# Editing a nanobody against dynein light chain

The target was dynein light chain from Fonticula alba.

Target sequence: MSYTSQQPPTVHVKNADMSDEFRAAACEVAIEAITSFKLEREIAAHIKKTFDQRYGKTWHCIVGKSFGSYVSHDSRHFIFMQIDRQNILLFKSG

Starting nanobody, numbered sequentially along the chain: DVQLQASGGGSVQAGGSLRLSCVASQNLDRFLFMGWYRQVPGSQRERVALIIGDSATYAGSVEGRFTISRDNAKNSIYLQMNNLKPEDSAVYYCRAFRGKSYWGQGTQVTVSS

Backbone model:
């Protein structure tokens, strides 16, 4: 993903079971990751590791332009969001 | 280069209100998100409010009492703080993010009982 000074990204939370604080943190960290890393696996790793460090294990993160998912997650620990054309799934399980 | 100028802090009694302002040197649409953070000496800076586009989120301790807003015409974001409590006393910093963080210089809020 490449950002220019003329077109800031859009953020859309598509589905969430998450506190407002976690939701704000997820959006903040995801935007920082997308602007810092090019590879989707690096973006996912940064988000997962940041959440593990801040909030305890174990978080999982998937980043991609198109994917299906079906996961079990801890209550109040799930967000699915889109930043421009990148979908980001972040949840805690296990 | 981006500069943020924070203002509006001061001393108030508990139950009072303050409105913080943060003026950016550039159009706000250039930023991916903006927010207000606060710091008490000896503690880490904590997120108080975050705005992404027109969506706002808040720390649980200020929910229902604080409101973040933006005015693109004035290149400004605001934090309206109502029903202030002594535990809200801190230096408040505005932040804007685009590839890196830009921070305001801070404005002191002091709430006395």
């Amino acid at each position: 993903m490449s950002y220019t000074s003329q077109q800031p990204p859009t953020v859309h939370v598509k589905n969430a079971d998450m506190s407002d604080e976690f939701r704000a943190a997820a959006c903040e960290v995801a935007i920082e990751a997308i602007t810092s890393f090019k590879l989707e696996r690096e973006i996912a790793a940064h988000i997962k590791k940041t959440f593990d460090q801040r909030y305890g294990k174990t978080w999982h993160c998937i980043v991609g332009k198109s994917f299906g998912s079906y996961v079990s997650h801890d209550s109040r620990h799930f967000i699915f969001m889109q930043i421009d054309r990148q979908n980001i799934l972040l949840f805690k399980s296990g | 280069d981006v500069q943020l100028q924070a203002s509006g802090g001061g001393s108030v009694q508990a139950g009072g209100s303050l409105r913080l302002s943060c003026v950016a040197s550039q159009n706000l649409d250039r930023f991916l998100f903006m927010g207000w953070y606060r710091q008490v000496p000896g503690s880490q800076r904590e997120r108080v409010a975050l705005i992404i586009g027109d969506s706002a989120t808040y720390a649980g301790s200020v929910e229902g009492r604080f409101t973040i807003s933006r005015d693109n015409a004035k290149n400004s974001i605001y934090l309206q703080m109502n029903n202030l409590k002594p535990e809200d006393s801190a230096v408040y910093y505005c932040r804007a993010f685009r590839g890196k963080s830009y921070w305001g210089q801070g404005t002191q809020v002091t709430v006395s009982s």

All structures and binding outcomes described here were predicted by computation, and none was measured in an assay.

Round 1. The first edit was R95→H, in the binder's CDR3. The predicted interface was likely worse than that of the running best, which at this point was the starting design. Histidine replaced a long, positively charged side chain with a shorter, mostly neutral ring. Neither design could be placed reliably on the target, so no particular contact could be blamed. The edit was dropped.

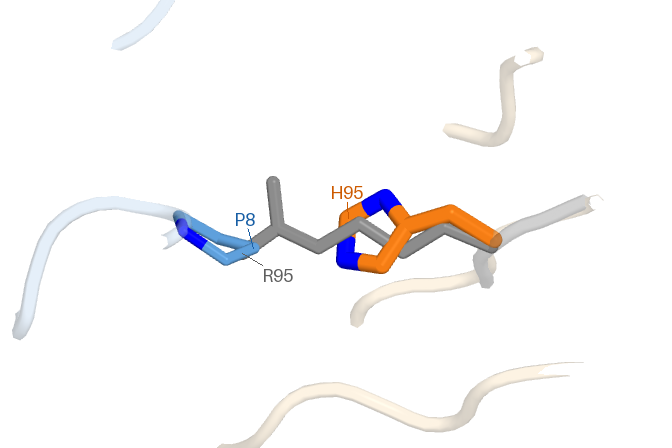
R95→H near target P8, with the old binder laid onto the new pose, the old side chain in gray, the new one in orange and the target's residues in blue. Here and below, any dashes link polar atoms that lie close in one sampled model; the description keeps to bonds found in a majority of the models.

Round 2. Two CDR2 edits, L50→M and T57→V, came together, and the pair was predicted to be roughly neutral for binding. One made a hydrophobic side chain more flexible, and the other traded a hydroxyl for a methyl group. The binder's position remained uncertain, and neither edit was kept.

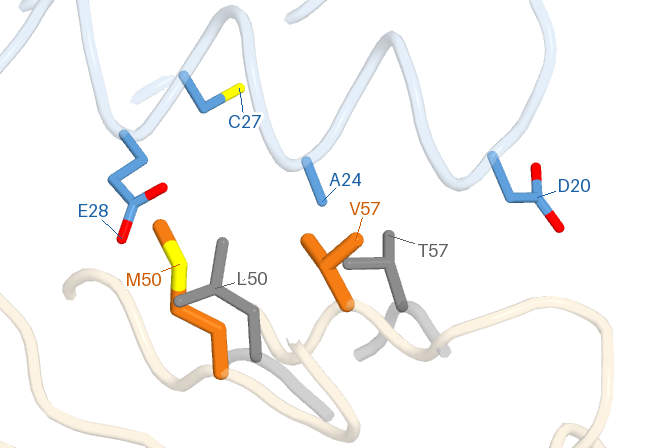
L50→M and T57→V, with target D20, A24, C27 and E28.

Round 3. In CDR3, R95→Y and G99→L rendered the binder less sticky toward the target in the prediction. The loop lost a positive charge and a flexible glycine while gaining hydrophobic surface. With no dependable picture of the complex, the cause stayed open, and the starting design remained the running best.

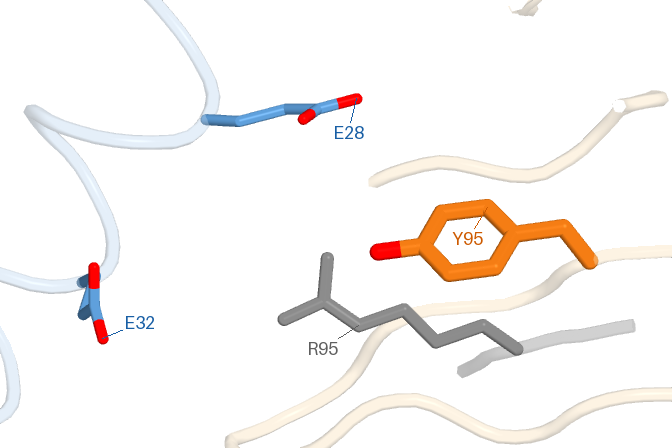
R95→Y, with target E28 and E32.

Round 4. Next came I52→F in CDR2, and relative to the running best, predicted binding deteriorated. The position stayed hydrophobic but went from a branched side chain to a larger, flat ring. Size or shape may have mattered, though there were no trustworthy contacts to check that against. I52 stayed.

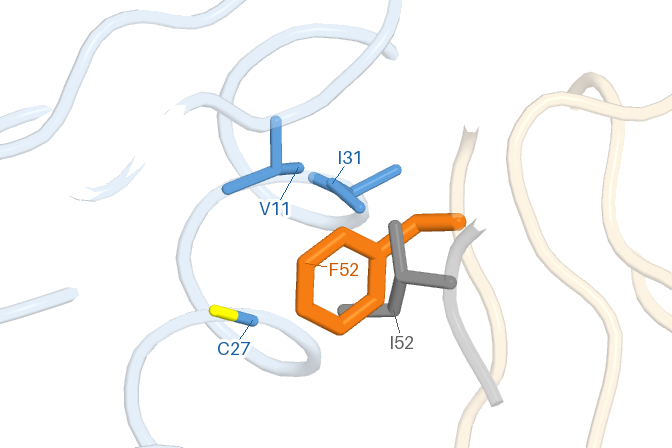
I52→F, with target V11, C27 and I31.

Round 5. Swapped into the running best, R30→Y in CDR1 and R95→H in CDR3 impaired modelled binding. The binder gave up two positive charges and still had no well-defined place on the target. Since R95→H had already fared poorly alone, the result said little about the tyrosine. Both edits were discarded.

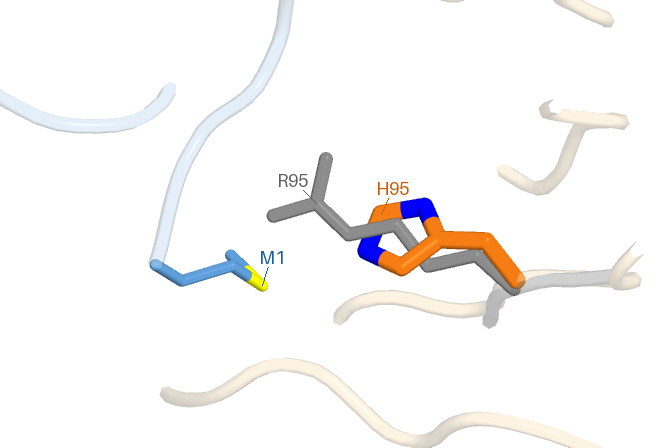
R95→H near target M1, with the old binder laid onto the new pose.

Round 6. With F33→Y in CDR1 and G99→M in CDR3, the computed interface was likely poorer than that of the running best. One edit added a hydroxyl to a ring, and the other put a long side chain where there had been none. The complex was too uncertain to show which mattered, and neither was retained.

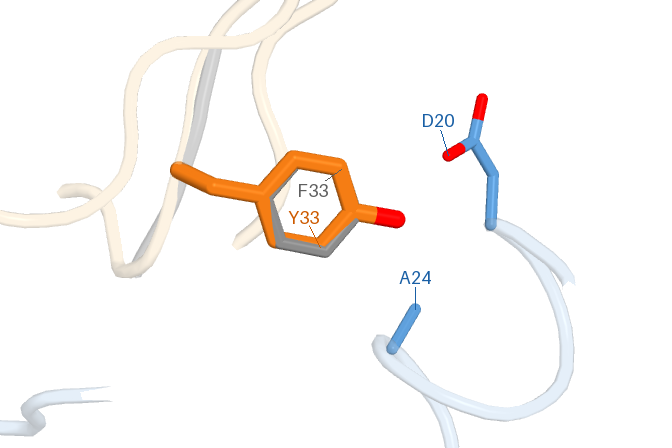
F33→Y near target D20 and A24, with the old binder laid onto the new pose.

Round 7. The combination of Y58→D in CDR2 and R98→Y in CDR3 was predicted to be unfavorable for binding. Both edits shifted the binder's net charge in the negative direction, but without a settled orientation, the loss could not be traced to any repulsion. The running best was unchanged.

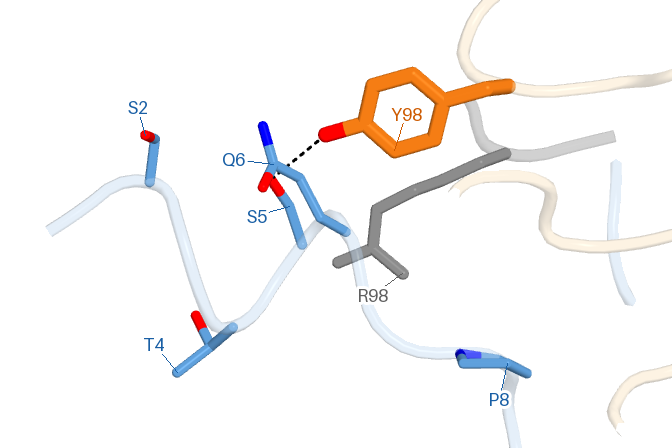
R98→Y, with target S2, T4, S5, Q6 and P8.

Round 8. I52→F returned in CDR2, now with R98→V in CDR3, and the modelled binder was less sticky toward the target. Replacing the arginine with a small hydrophobic residue thus failed to rescue the phenylalanine edit from round 4. Again no reliable contacts emerged, and the pair was set aside.

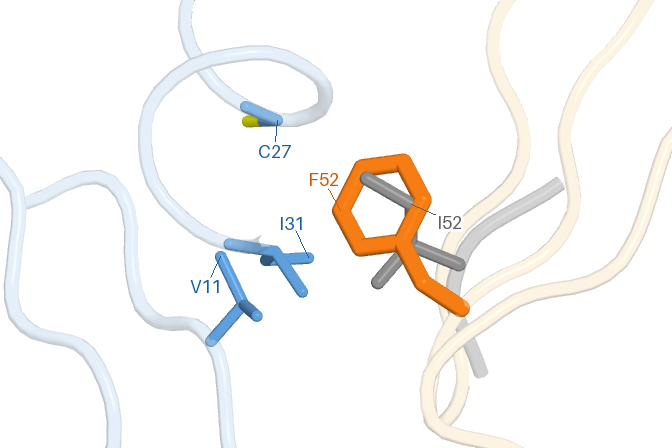
I52→F, with target V11, C27 and I31.

Round 9. The edits were L32→V in CDR1 and L50→V in CDR2, and against the running best, expected binding declined. Each shortened a hydrophobic side chain by one carbon. Reduced reach was a possible cause, but the binder's placement was too doubtful to confirm it. Both leucines stayed.

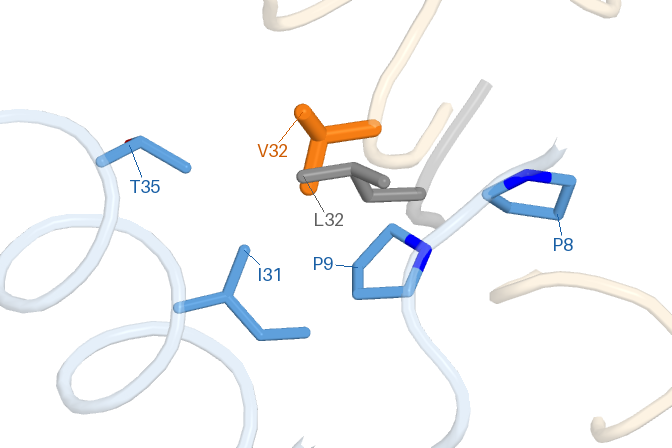
L32→V, with target P8, P9, I31 and T35.

Round 10. Introduced together, L32→Y in CDR1 and G99→D in CDR3 greatly boosted predicted binding. For the first time the binder took up a well-defined position. Its Y32 lay against target P9 in a loop, I31 and T35 on a helix, and I83 on a strand, and it both touched and hydrogen-bonded to the target's loop residue D84. Tyrosine suited such a site, offering a ring for the largely hydrophobic patch and a hydroxyl for a polar neighbor. Binder D99 only grazed target T35. The contacts pointed toward Y32, but neither edit was tested alone, so the gain belonged to the pair. Both were carried forward in the new running best.

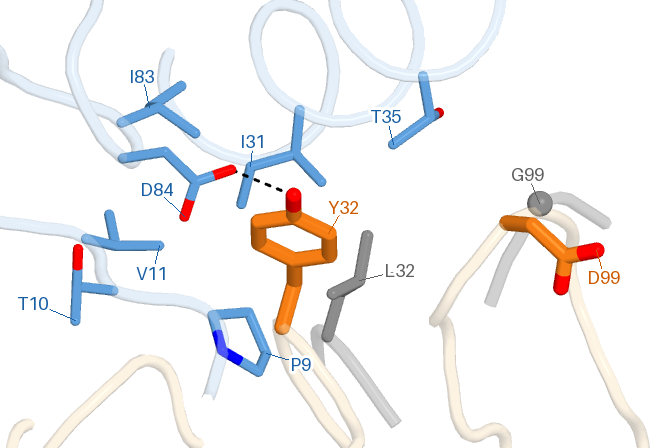
L32→Y and G99→D, with target P9, T10, V11, I31, T35, I83 and D84.

Round 11. With Y58→T in CDR2 and F97→Y in CDR3, the predicted interface was likely better than that of the running best. Binder F97 had rested on I31, E32 and T35 of the target helix. Y97 kept those contacts and added a hydrogen bond to T35. At binder position 58, the tyrosine had only brushed target E21, and the threonine made no lasting contact. Adding a hydrogen bond without giving up packing was a plausible source of the gain, although the two edits were not separated. Both joined the running best.

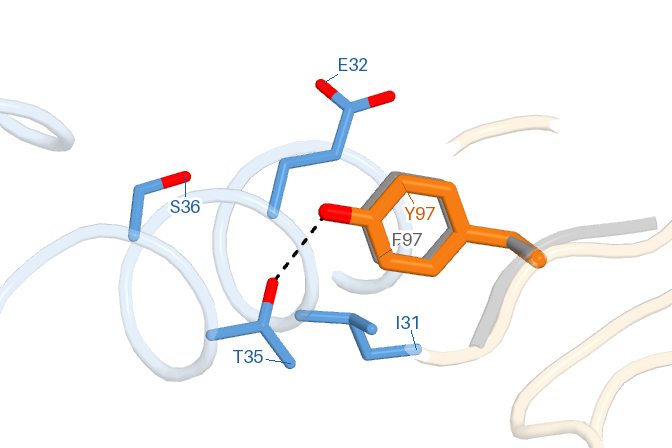
F97→Y, with target I31, E32, T35 and S36.

Round 12. A59→S, in CDR2, was computed to be about neutral for binding. Alanine and serine alike made only glancing contact with target E21. Elsewhere, binder R47 settled against target A25, and the backbone of binder G60 formed a hydrogen bond to target E21. Those extra contacts brought no clear advantage, and the edit was not kept.

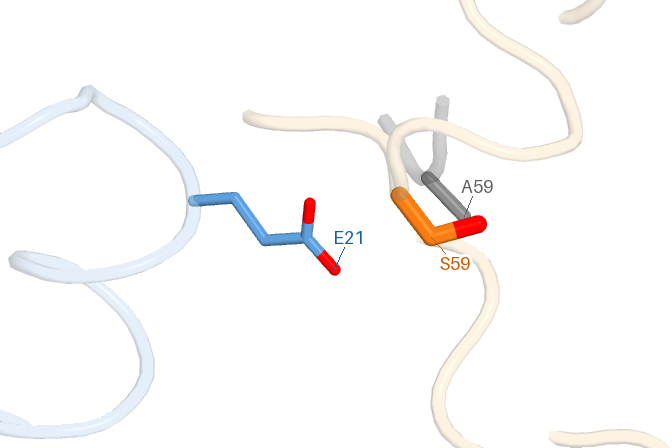
A59→S, with target E21.

Round 13. Y32→N in CDR1 and R95→Q in CDR3 made the binder far less sticky in the prediction. In the running best, binder Y32 had covered the patch around target I31 and I83 and bonded to D84, while binder R95 had formed salt bridges with target E28 and E32. After the edits, the binder could no longer be placed with confidence. Both replacements could still make hydrogen bonds, but asparagine lacked the broad ring and glutamine lacked the charge. Either loss, or both, could have been responsible. Y32 and R95 stayed.

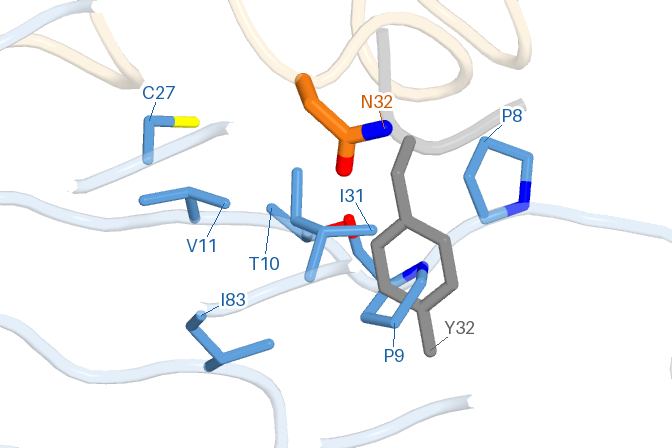
Y32→N, with target P8, P9, T10, V11, C27, I31 and I83.

Round 14. The edit was D29→F in CDR1, and relative to the running best, predicted binding was essentially unchanged. The aspartate had skimmed P8 and P9 in a target loop, whereas the phenylalanine packed against P8. Aromatic rings often pair well with proline, but this contact seemed to add little. D29 was retained.

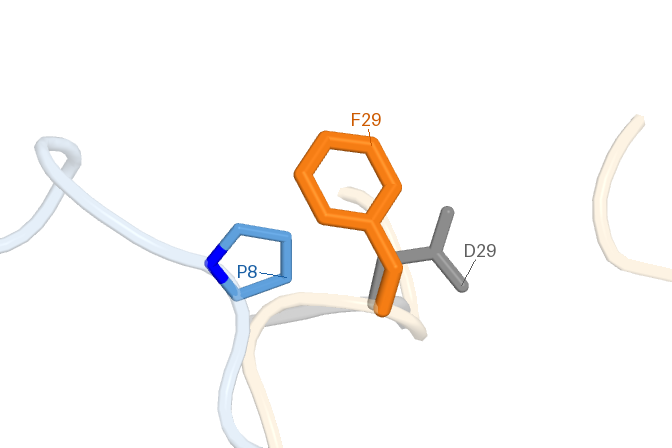
D29→F, with target P8.

Round 15. Swapped into the running best, R30→T in CDR1 and T57→A in CDR2 did not appreciably alter modelled binding. Binder position 30 stayed at the fringe of target P9. Binder T57 had leaned on target D20 and A24, and the smaller alanine reached only D20. As in round 12, binder R47 gained contact with target A25, and the binder's G60 backbone bonded to target E21. Either the changes offset one another or none mattered much. Neither edit went forward.

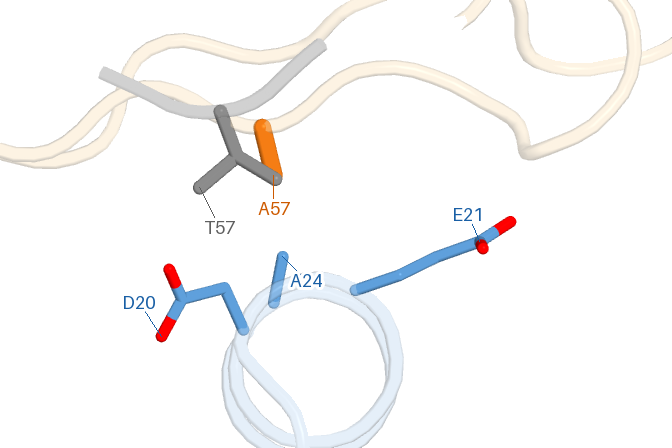
T57→A, with target D20, E21 and A24.

Round 16. With Y32→K in CDR1 and Y97→W in CDR3, the computed interface was likely worse than that of the running best. Binder K32 still lay along target P9 and I31, but it lost the tyrosine's contacts with T35, I83 and D84, including the hydrogen bond. Binder W97 kept its packing on target E32 and T35 and the bond to T35, but lost I31. Elsewhere, binder F33 gained target E32 and binder R47 gained target A24 and A25, while binder T57 came away from target D20 and A24. A slender, charged lysine was probably a poor substitute for a ring on a hydrophobic patch, though the tryptophan may have shared the blame. Both tyrosines stayed.

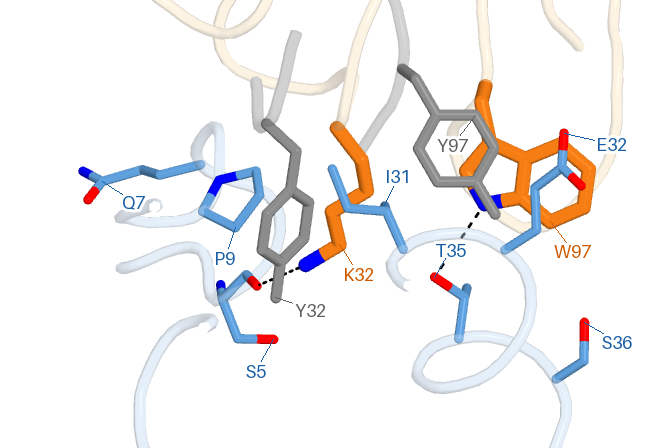
Y32→K and Y97→W, with target S5, Q7, P9, I31, E32, T35 and S36.

Round 17. D29→G, in CDR1, was predicted to be roughly neutral for binding. Glycine had the same faint contact with target P8 and P9 as aspartate, and the hydrogen bond from the binder's G60 backbone to target E21 appeared again. An acid, an aromatic ring and no side chain at all had now fared alike, suggesting that the target asked little of this position. The edit was dropped.

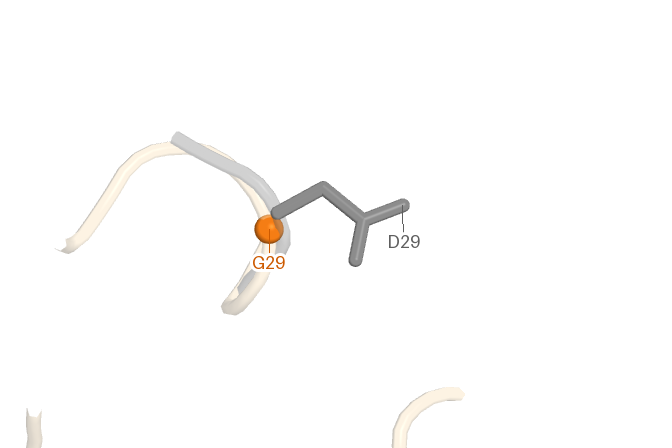
D29→G, with no target residue close enough to be drawn.

Round 18. S55→W, in CDR2, rendered the modelled binder stickier toward the target. The serine had made no consistent contact, whereas the tryptophan lay across the target's helical residues D20, R23 and A24. Its broad ring could plausibly cover both the small alanine and the carbon portions of the charged neighbors. The rest of the interface adjusted too: binder Y32 reached target V11, binder R47 and L50 packed against target E28, and binder T57 left target D20 and A24. As the only edit, S55→W earned the credit, whether through its own contacts or these shifts, and it entered the running best.

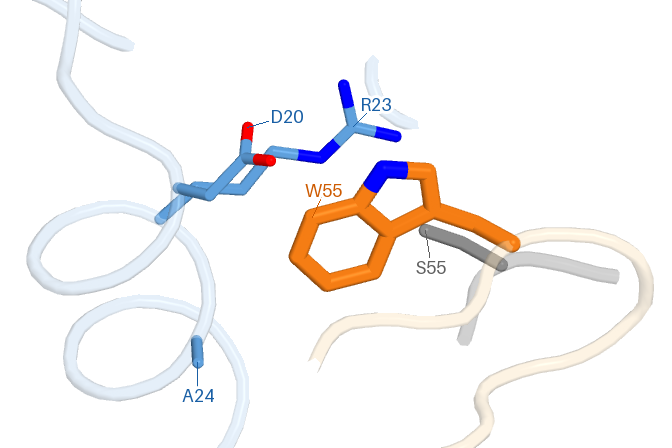
S55→W, with target D20, R23 and A24.

Round 19. The same CDR2 position was edited again, W55→F, and relative to the running best, predicted binding deteriorated. Phenylalanine touched the same target residues, D20, R23 and A24, so the identity of its partners did not explain the decline. Its smaller ring may have covered them less fully, and binder R47 also lost its packing against target E28. W55 was kept.

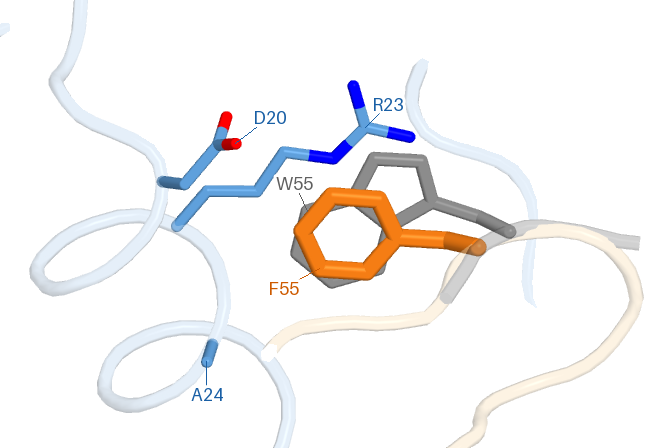
W55→F, with target D20, R23 and A24.

The best design overall was the one from round 18. It carried L32→Y, S55→W, Y58→T, F97→Y and G99→D, had a confidently modelled interface, and was predicted to bind far better than the starting nanobody.

Final sequence: DVQLQASGGGSVQAGGSLRLSCVASQNLDRFYFMGWYRQVPGSQRERVALIIGDWATTAGSVEGRFTISRDNAKNSIYLQMNNLKPEDSAVYYCRAYRDKSYWGQGTQVTVSS

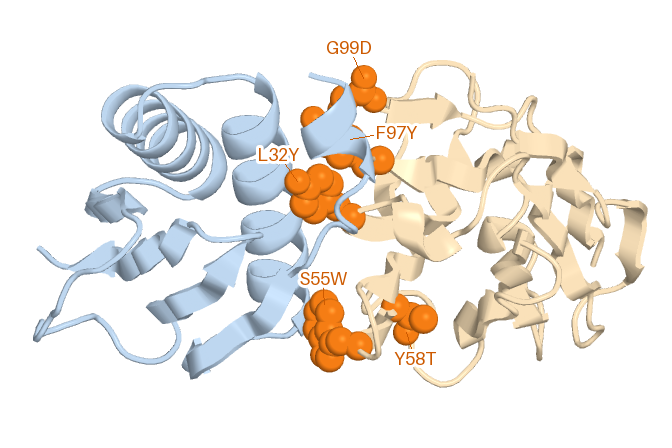
The whole final complex, with the target in pale blue, the binder in pale orange and the side chains that differ from the start as orange spheres.

Taken together, the predictions favored three aromatic side chains spread along the target's helical face from D20 to T35. At binder position 32 they favored tyrosine, which covered target P9, V11, I31, T35 and I83 and hydrogen-bonded to D84. At position 97 they favored another tyrosine, packed on target I31, E32 and T35 and bonded to T35. Both preferences rested on paired edits. The cleanest evidence came at position 55, where single edits put tryptophan ahead of both serine and phenylalanine, suggesting that the surface at target D20, R23 and A24 called for a large ring.

The favored design also met the target's acids with positive charge. Binder R95 formed salt bridges with target E28 and E32, and from the binder's framework, R47 added a salt bridge and Y37 a hydrogen bond to E28. Hydrophobic binder residues filled in around them, with F33 on target E28 and I31, L50 on A24 and E28, and I52 on V11 and C27.

The predictions argued against replacing binder R95, since every variant that lacked it fared worse, and against phenylalanine at position 52 or 55. Designs with valine, asparagine or lysine at position 32 also lost ground, though always alongside a second edit. The edits at binder positions 29 and 59, and those involving 57, made little difference even when they added contacts. What the predictions rewarded was broad aromatic packing with well-placed hydrogen bonds, built around arginines that faced the target's glutamates.